# Mutating a nanobody against beta-ketoadipate enol-lactone hydrolase

The target is beta-ketoadipate enol-lactone hydrolase from Burkholderiaceae, an enzyme of aromatic compound breakdown. The site centres on its hydrophobic strand F17–F21 and the neighbouring helices.

Target sequence: MEKEVTAHLKHLPPRFFIAGFSLGGIVAFEFYRQARERIAGLALIASNARSDPDASKLKRHNLVAQAKRGDIAGVLQNELLPKYFSELCENREALSDLIVAMATATAPRFENQSAYAGERPDSRVMLSSMHVPVLILFGRDDRVVPRERQTEMAAAMPHAVMQEVARCGHFVPLEAPNACSLALQRWMGSAED

Starting nanobody: EVQLLESGGGEVQPGGSLRLSCAASGFTLSKEYNSWYRQAPGKQREWVSTIYSDDDTNYAESVKGRFTISRDNAKNTLYLQMSSLRAEDTAVYYCARSSFTFFFFFLFFAEKVWGQGTLVTVKP

The binder's CDR3 loop pairs with that strand through backbone hydrogen bonds, while its framework meets the helix around target Q185. Numbering is sequential along each chain. Every structure and effect here is predicted, and none comes from a measurement. Each step mutates the baseline, the best design so far.

## Step 1: F104I + A110F

Binder F104 rests against target T106 and R109, and A110 pairs with target F17's backbone. Predicted affinity is lower. No reliable pose emerges, leaving the cause unclear.

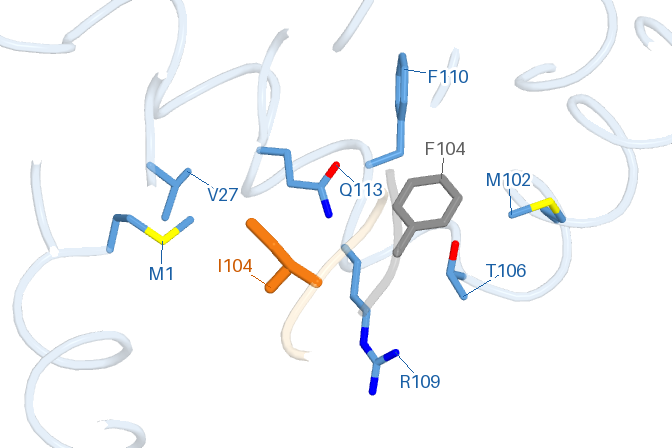
F104I near target T106 and R109, with the old side chain gray, the new one orange and target residues blue. These views use one predicted model apiece and draw its polar contacts as dashes; the discussion ignores those that don't recur across predictions.

## Step 2: F104L + L107E

F104 now changes with L107, which sits among target I18, G24 and V27. Predicted affinity is far lower, and the pose is uncertain. Burying glutamate's charge in this nonpolar patch is a likely cost.

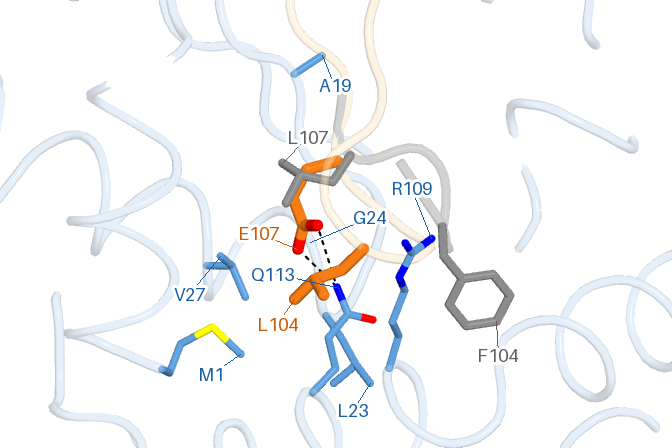
L107E and F104L near target G24, V27 and R109.

## Step 3: F108T + K112P

Binder F108 touches target A19 and L184, and K112 touches target M188. The pair lowers predicted affinity and yields no dependable pose. Proline may distort the backbone near the paired strand.

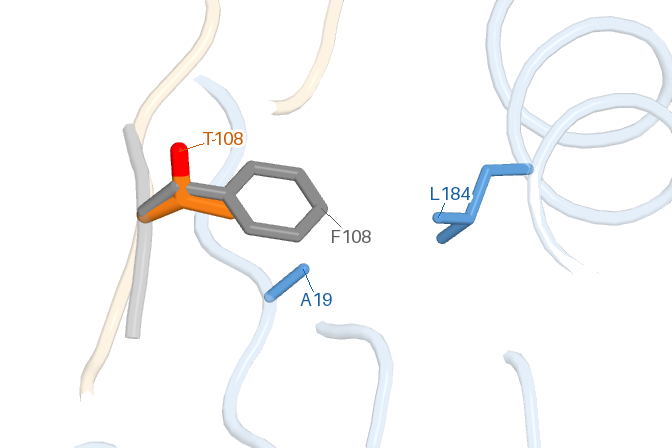
F108T beside target A19 and L184.

## Step 4: F104L + F109I

F104L returns with a mutation at F109, which nestles among target L12, F16, I18 and F31. Predicted affinity is about unchanged. I109 loses target F31 while L104 picks it up, perhaps compensating.

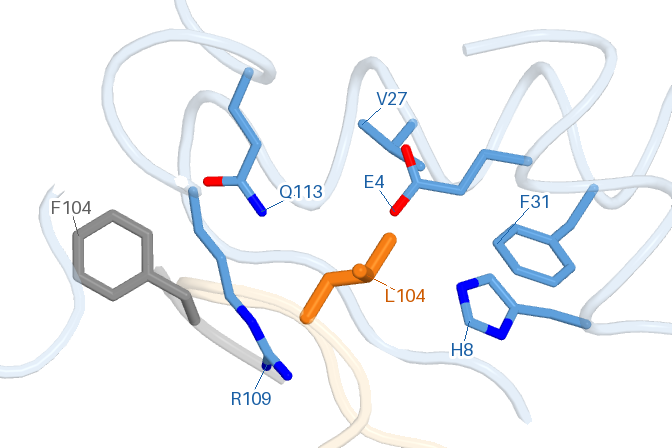
F104L near target F31, with the old binder laid onto the new pose.

## Step 5: T50Q + F106M

Binder T50 meets target Q185, while F106 contacts target F21, F171, P173 and L174. Predicted affinity drops. The pose is unresolved, but flexible methionine may replace the flat ring poorly.

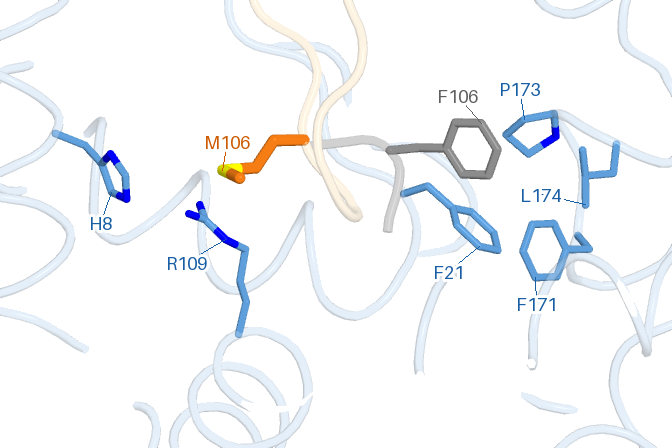
F106M, laid onto the earlier pose, near target F21 and F171.

## Step 6: T50Y + F108L

These mutations replace T50, beside target Q185, and F108, on target A19 and L184. Predicted affinity holds roughly level. Y50 adds target L182, while L108 loses target L184 but keeps its backbone bond to A19, suggesting the ring is dispensable.

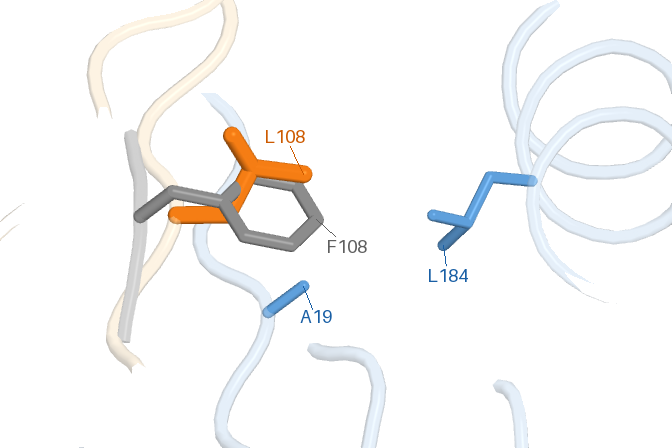
F108L beside target A19 and L184.

## Step 7: F104P + A110Y

Proline replaces the ring on target T106 and R109, and tyrosine the alanine paired with target F17. Predicted affinity is lower, with no trustworthy pose. Either backbone restriction or added bulk could be responsible.

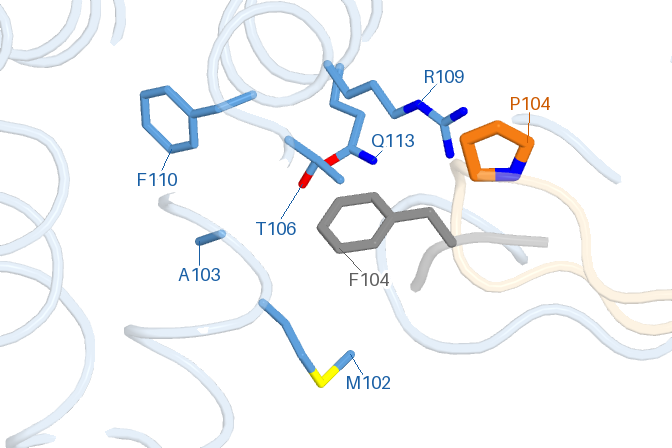
F104P near target T106 and R109.

## Step 8: F100Y + A110L

Binder F100 leans on target M188, and A110 lies along target F17. The variant has lower predicted affinity. Without a settled pose, contacts cannot explain why.

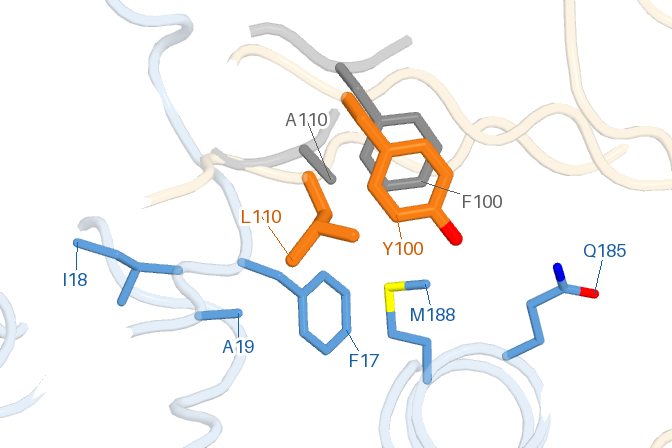
A110L and F100Y near target F17 and M188.

## Step 9: N58I + F109M

Binder N58 grazes target L182, and F109 occupies the pocket around target F16. Little changes in predicted affinity. I58 stays peripheral and M109 keeps the ring's partners, so this pocket apparently accepts other hydrophobic shapes.

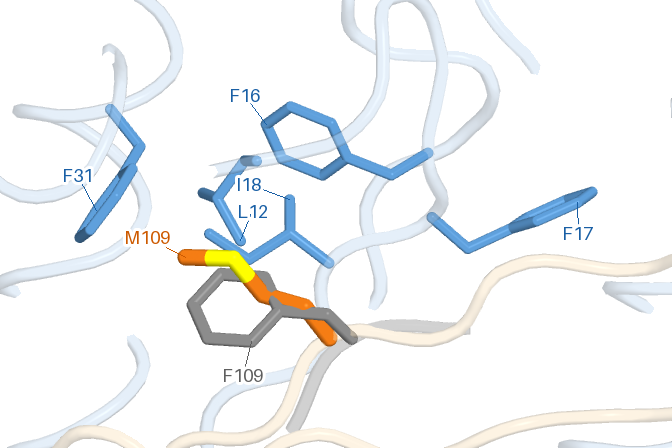
F109M among target L12, F16, I18 and F31.

## Step 10: F106I + F109E

Both phenylalanines face nonpolar surfaces, around target F21 and F16 respectively. Predicted affinity falls, and the binder cannot be placed reliably. Since isoleucine and methionine are tolerated at 109, charge is a plausible cause, though F106I may contribute.

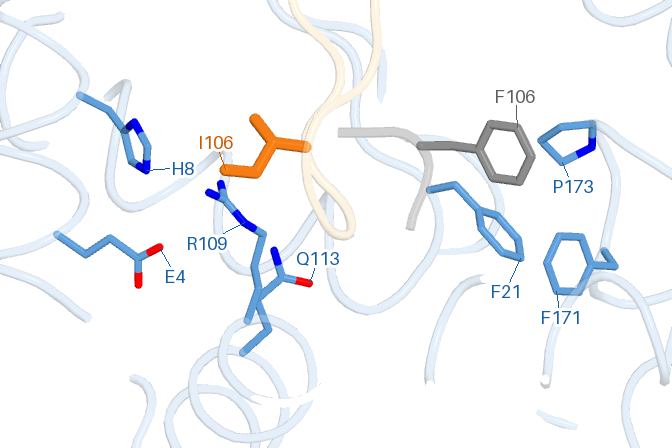
F106I, laid onto the earlier pose, near target F21 and P173.

## Step 11: F102P + F109I

Binder F102 has no lasting target contact, whereas F109 fills the pocket around target F16. Predicted affinity is higher, and this variant replaces the starting design as the baseline.

P102 also lacks steady contacts, and I109 retains target L12, F16 and I18. Elsewhere, binder S35 and S98 gain hydrogen bonds to target Q185. Proline may favour a useful loop shape, but its effect is not isolated.

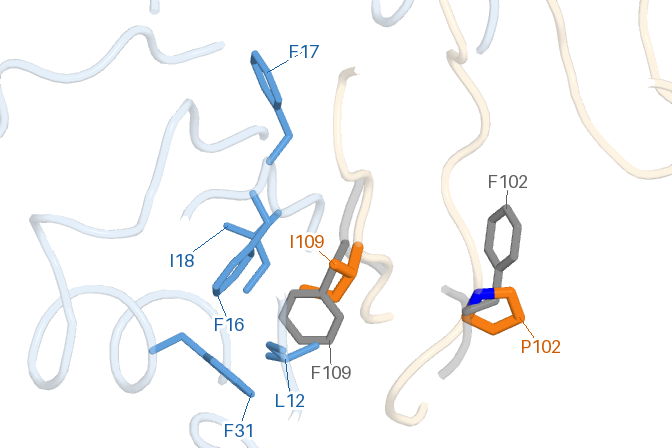
F109I and F102P, with target L12, F16 and I18.

## Step 12: F103R + F104L

In this baseline, F103 touches target H8, L12 and F31, while F104 spans a patch including target E4, V27 and Q113. Predicted affinity stays about the same. Both replacements reach fewer partners, so contacts do not explain the tolerance.

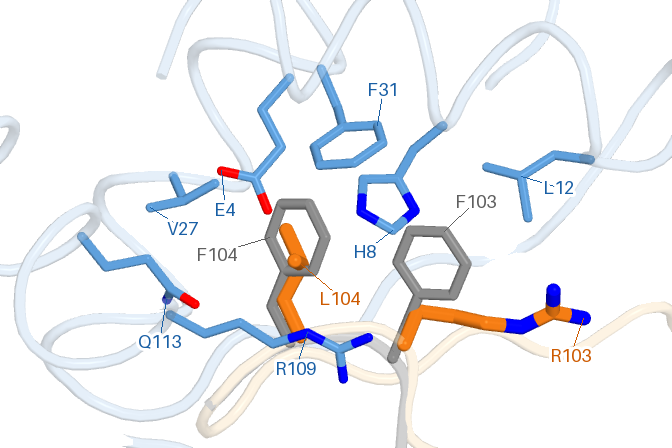
F104L and F103R near target H8, L12 and F31.

## Step 13: N58Q + S98I

Binder N58 skims target L182, and S98 hydrogen-bonds to target Q185. Predicted affinity is much higher, and both mutations enter the baseline.

Q58 settles against target L182, I98 lies on target Q185 and M188, and binder Y33 gains a hydrogen bond to target N178. Closer packing along this helix probably outweighs the bonds lost at 98, though the credit cannot be divided.

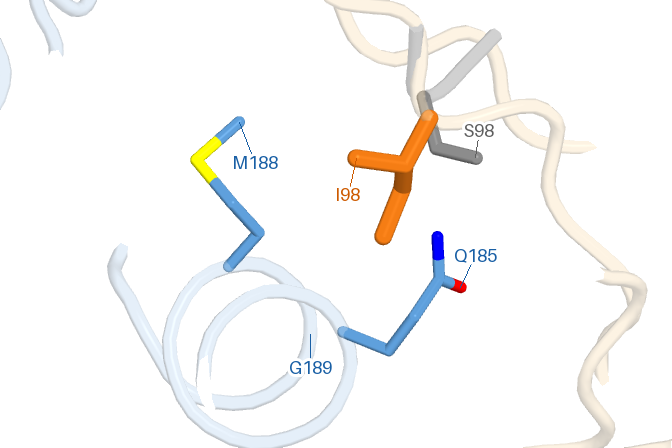
S98I beside target Q185 and M188.

## Step 14: F104W + F105Y

Binder F104 covers the patch around target H8 and V27. F105 touches target L23, M102, A103 and F110, and its backbone bonds to Q113. Predicted affinity rises, so the pair is carried forward.

W104 trades some partners for target V5 and Y116, while Y105 lies against target Q113 and hydrogen-bonds to it. The larger indole may bridge the helices better, and tyrosine may suit its polar neighbour.

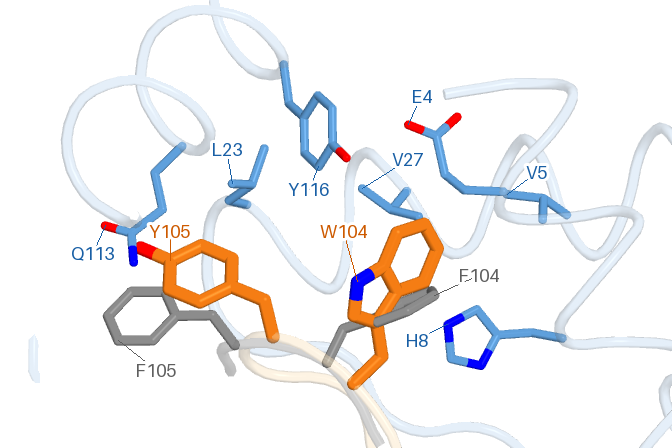
F104W and F105Y near target V5, H8, Q113 and Y116.

## Step 15: Y33K + K112R

Binder Y33 contacts target N178, S181 and Q185, and K112 now forms a salt bridge with target D193. The result is lower predicted affinity. K33 keeps only target Q185, and R112 loses the salt bridge despite retaining its charge. Either loss could matter.

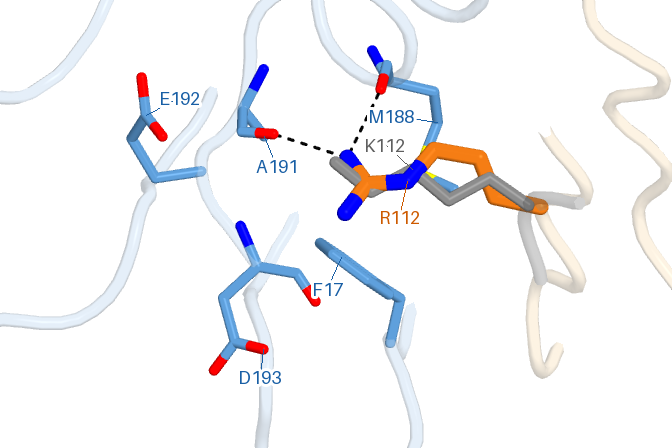
K112R near target M188 and D193.

## Step 16: F103L + W104P

Both aromatic residues cover target H8 and F31, with W104 extending to target V5 and Y116. Predicted affinity falls sharply. L103 retains only target F31, and P104 only target H8. Because smaller residues are tolerated in step 12, proline's backbone constraint may compound the lost packing.

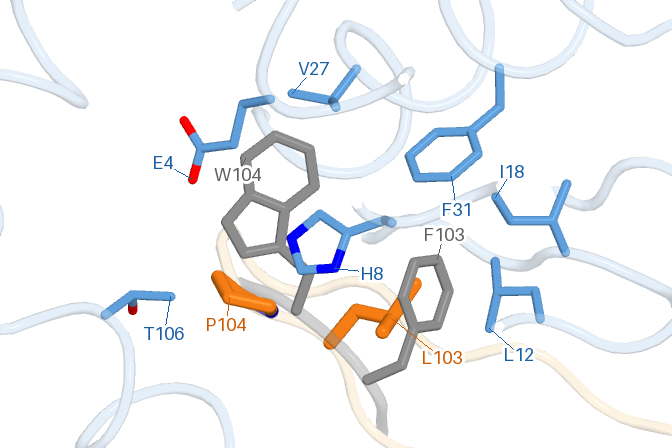
W104P and F103L near target H8 and F31.

## Step 17: I98L + L107V

Binder I98 rests on target Q185 and M188, and L107 on target I18, G24, V27 and A28. Predicted affinity comes out lower. L98 keeps its partners, but the shorter V107 loses target A28, and hydrogen bonds around target Q185 rearrange. Exact shape seems to matter at one or both positions.

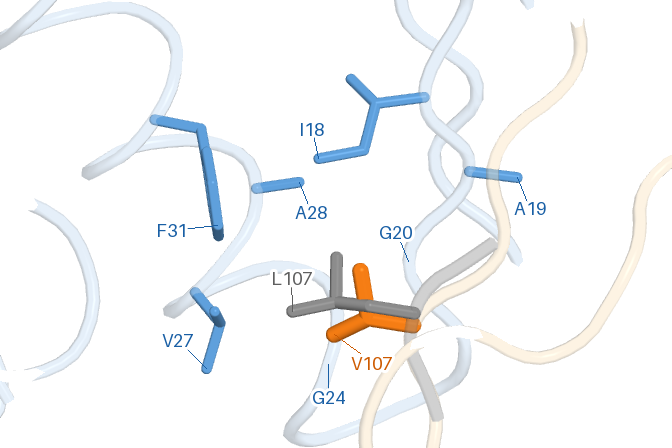
L107V among target I18, G24, V27 and A28.

## Step 18: A110L + K112I

Binder A110 touches target F17 and M188, while K112 bonds to target D193 and the backbone of M188 and A191. Predicted affinity is lower. L110 preserves strand pairing and adds target A19, but I112 merely touches target M188. Losing lysine's polar bonds is a plausible cause.

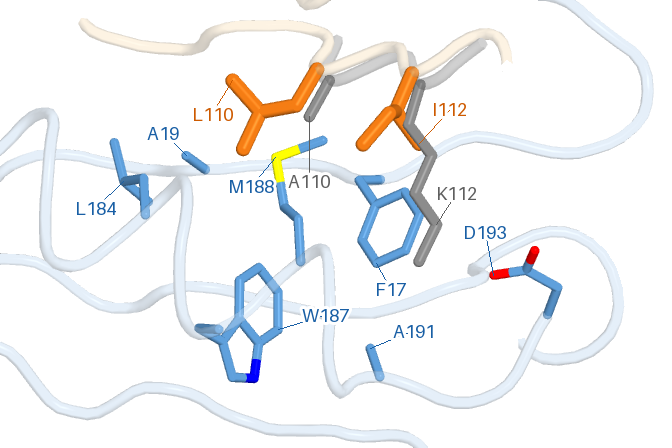
A110L and K112I near target F17, M188 and D193.

## The resulting design

The best design comes from step 14 and carries N58Q + S98I + F102P + F104W + F105Y + F109I. Its predicted affinity is far higher than the starting nanobody's, and its interface is modelled with confidence.

Final sequence: EVQLLESGGGEVQPGGSLRLSCAASGFTLSKEYNSWYRQAPGKQREWVSTIYSDDDTQYAESVKGRFTISRDNAKNTLYLQMSSLRAEDTAVYYCARISFTPFWYFLFIAEKVWGQGTLVTVKP

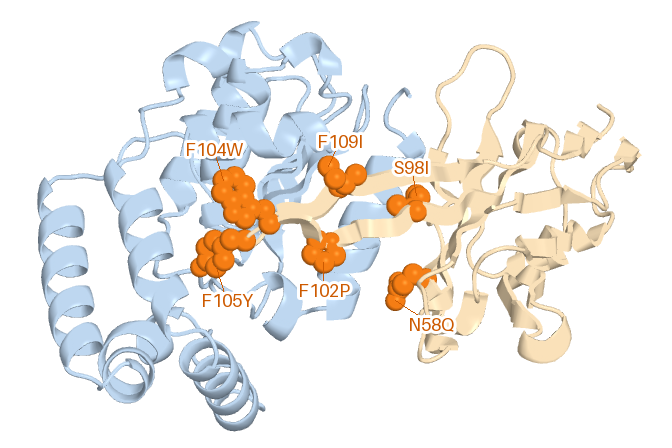
The final complex, with the target pale blue, the binder pale orange and mutated side chains as orange spheres.

## What this target wants

The predictions favour a CDR3 whose backbone at 106, 108 and 110 pairs with target F21, A19 and F17. Around this strand, they favour binder F106, L107, a hydrophobic residue at 109 and a small A110. The aromatic pair W104 and Y105 meets the adjoining helices, with P102 possibly shaping the loop.

Along target N178–D193, the favoured arrangement combines packing by binder Q58 and I98, hydrogen bonds from Y33, S35 and Y37, and a salt bridge from K112.

The predictions argue against glutamate at binder 107 or 109, proline at 104, bulk at 110 and replacing K112. Each warning rests on paired mutations, so individual blame remains an inference.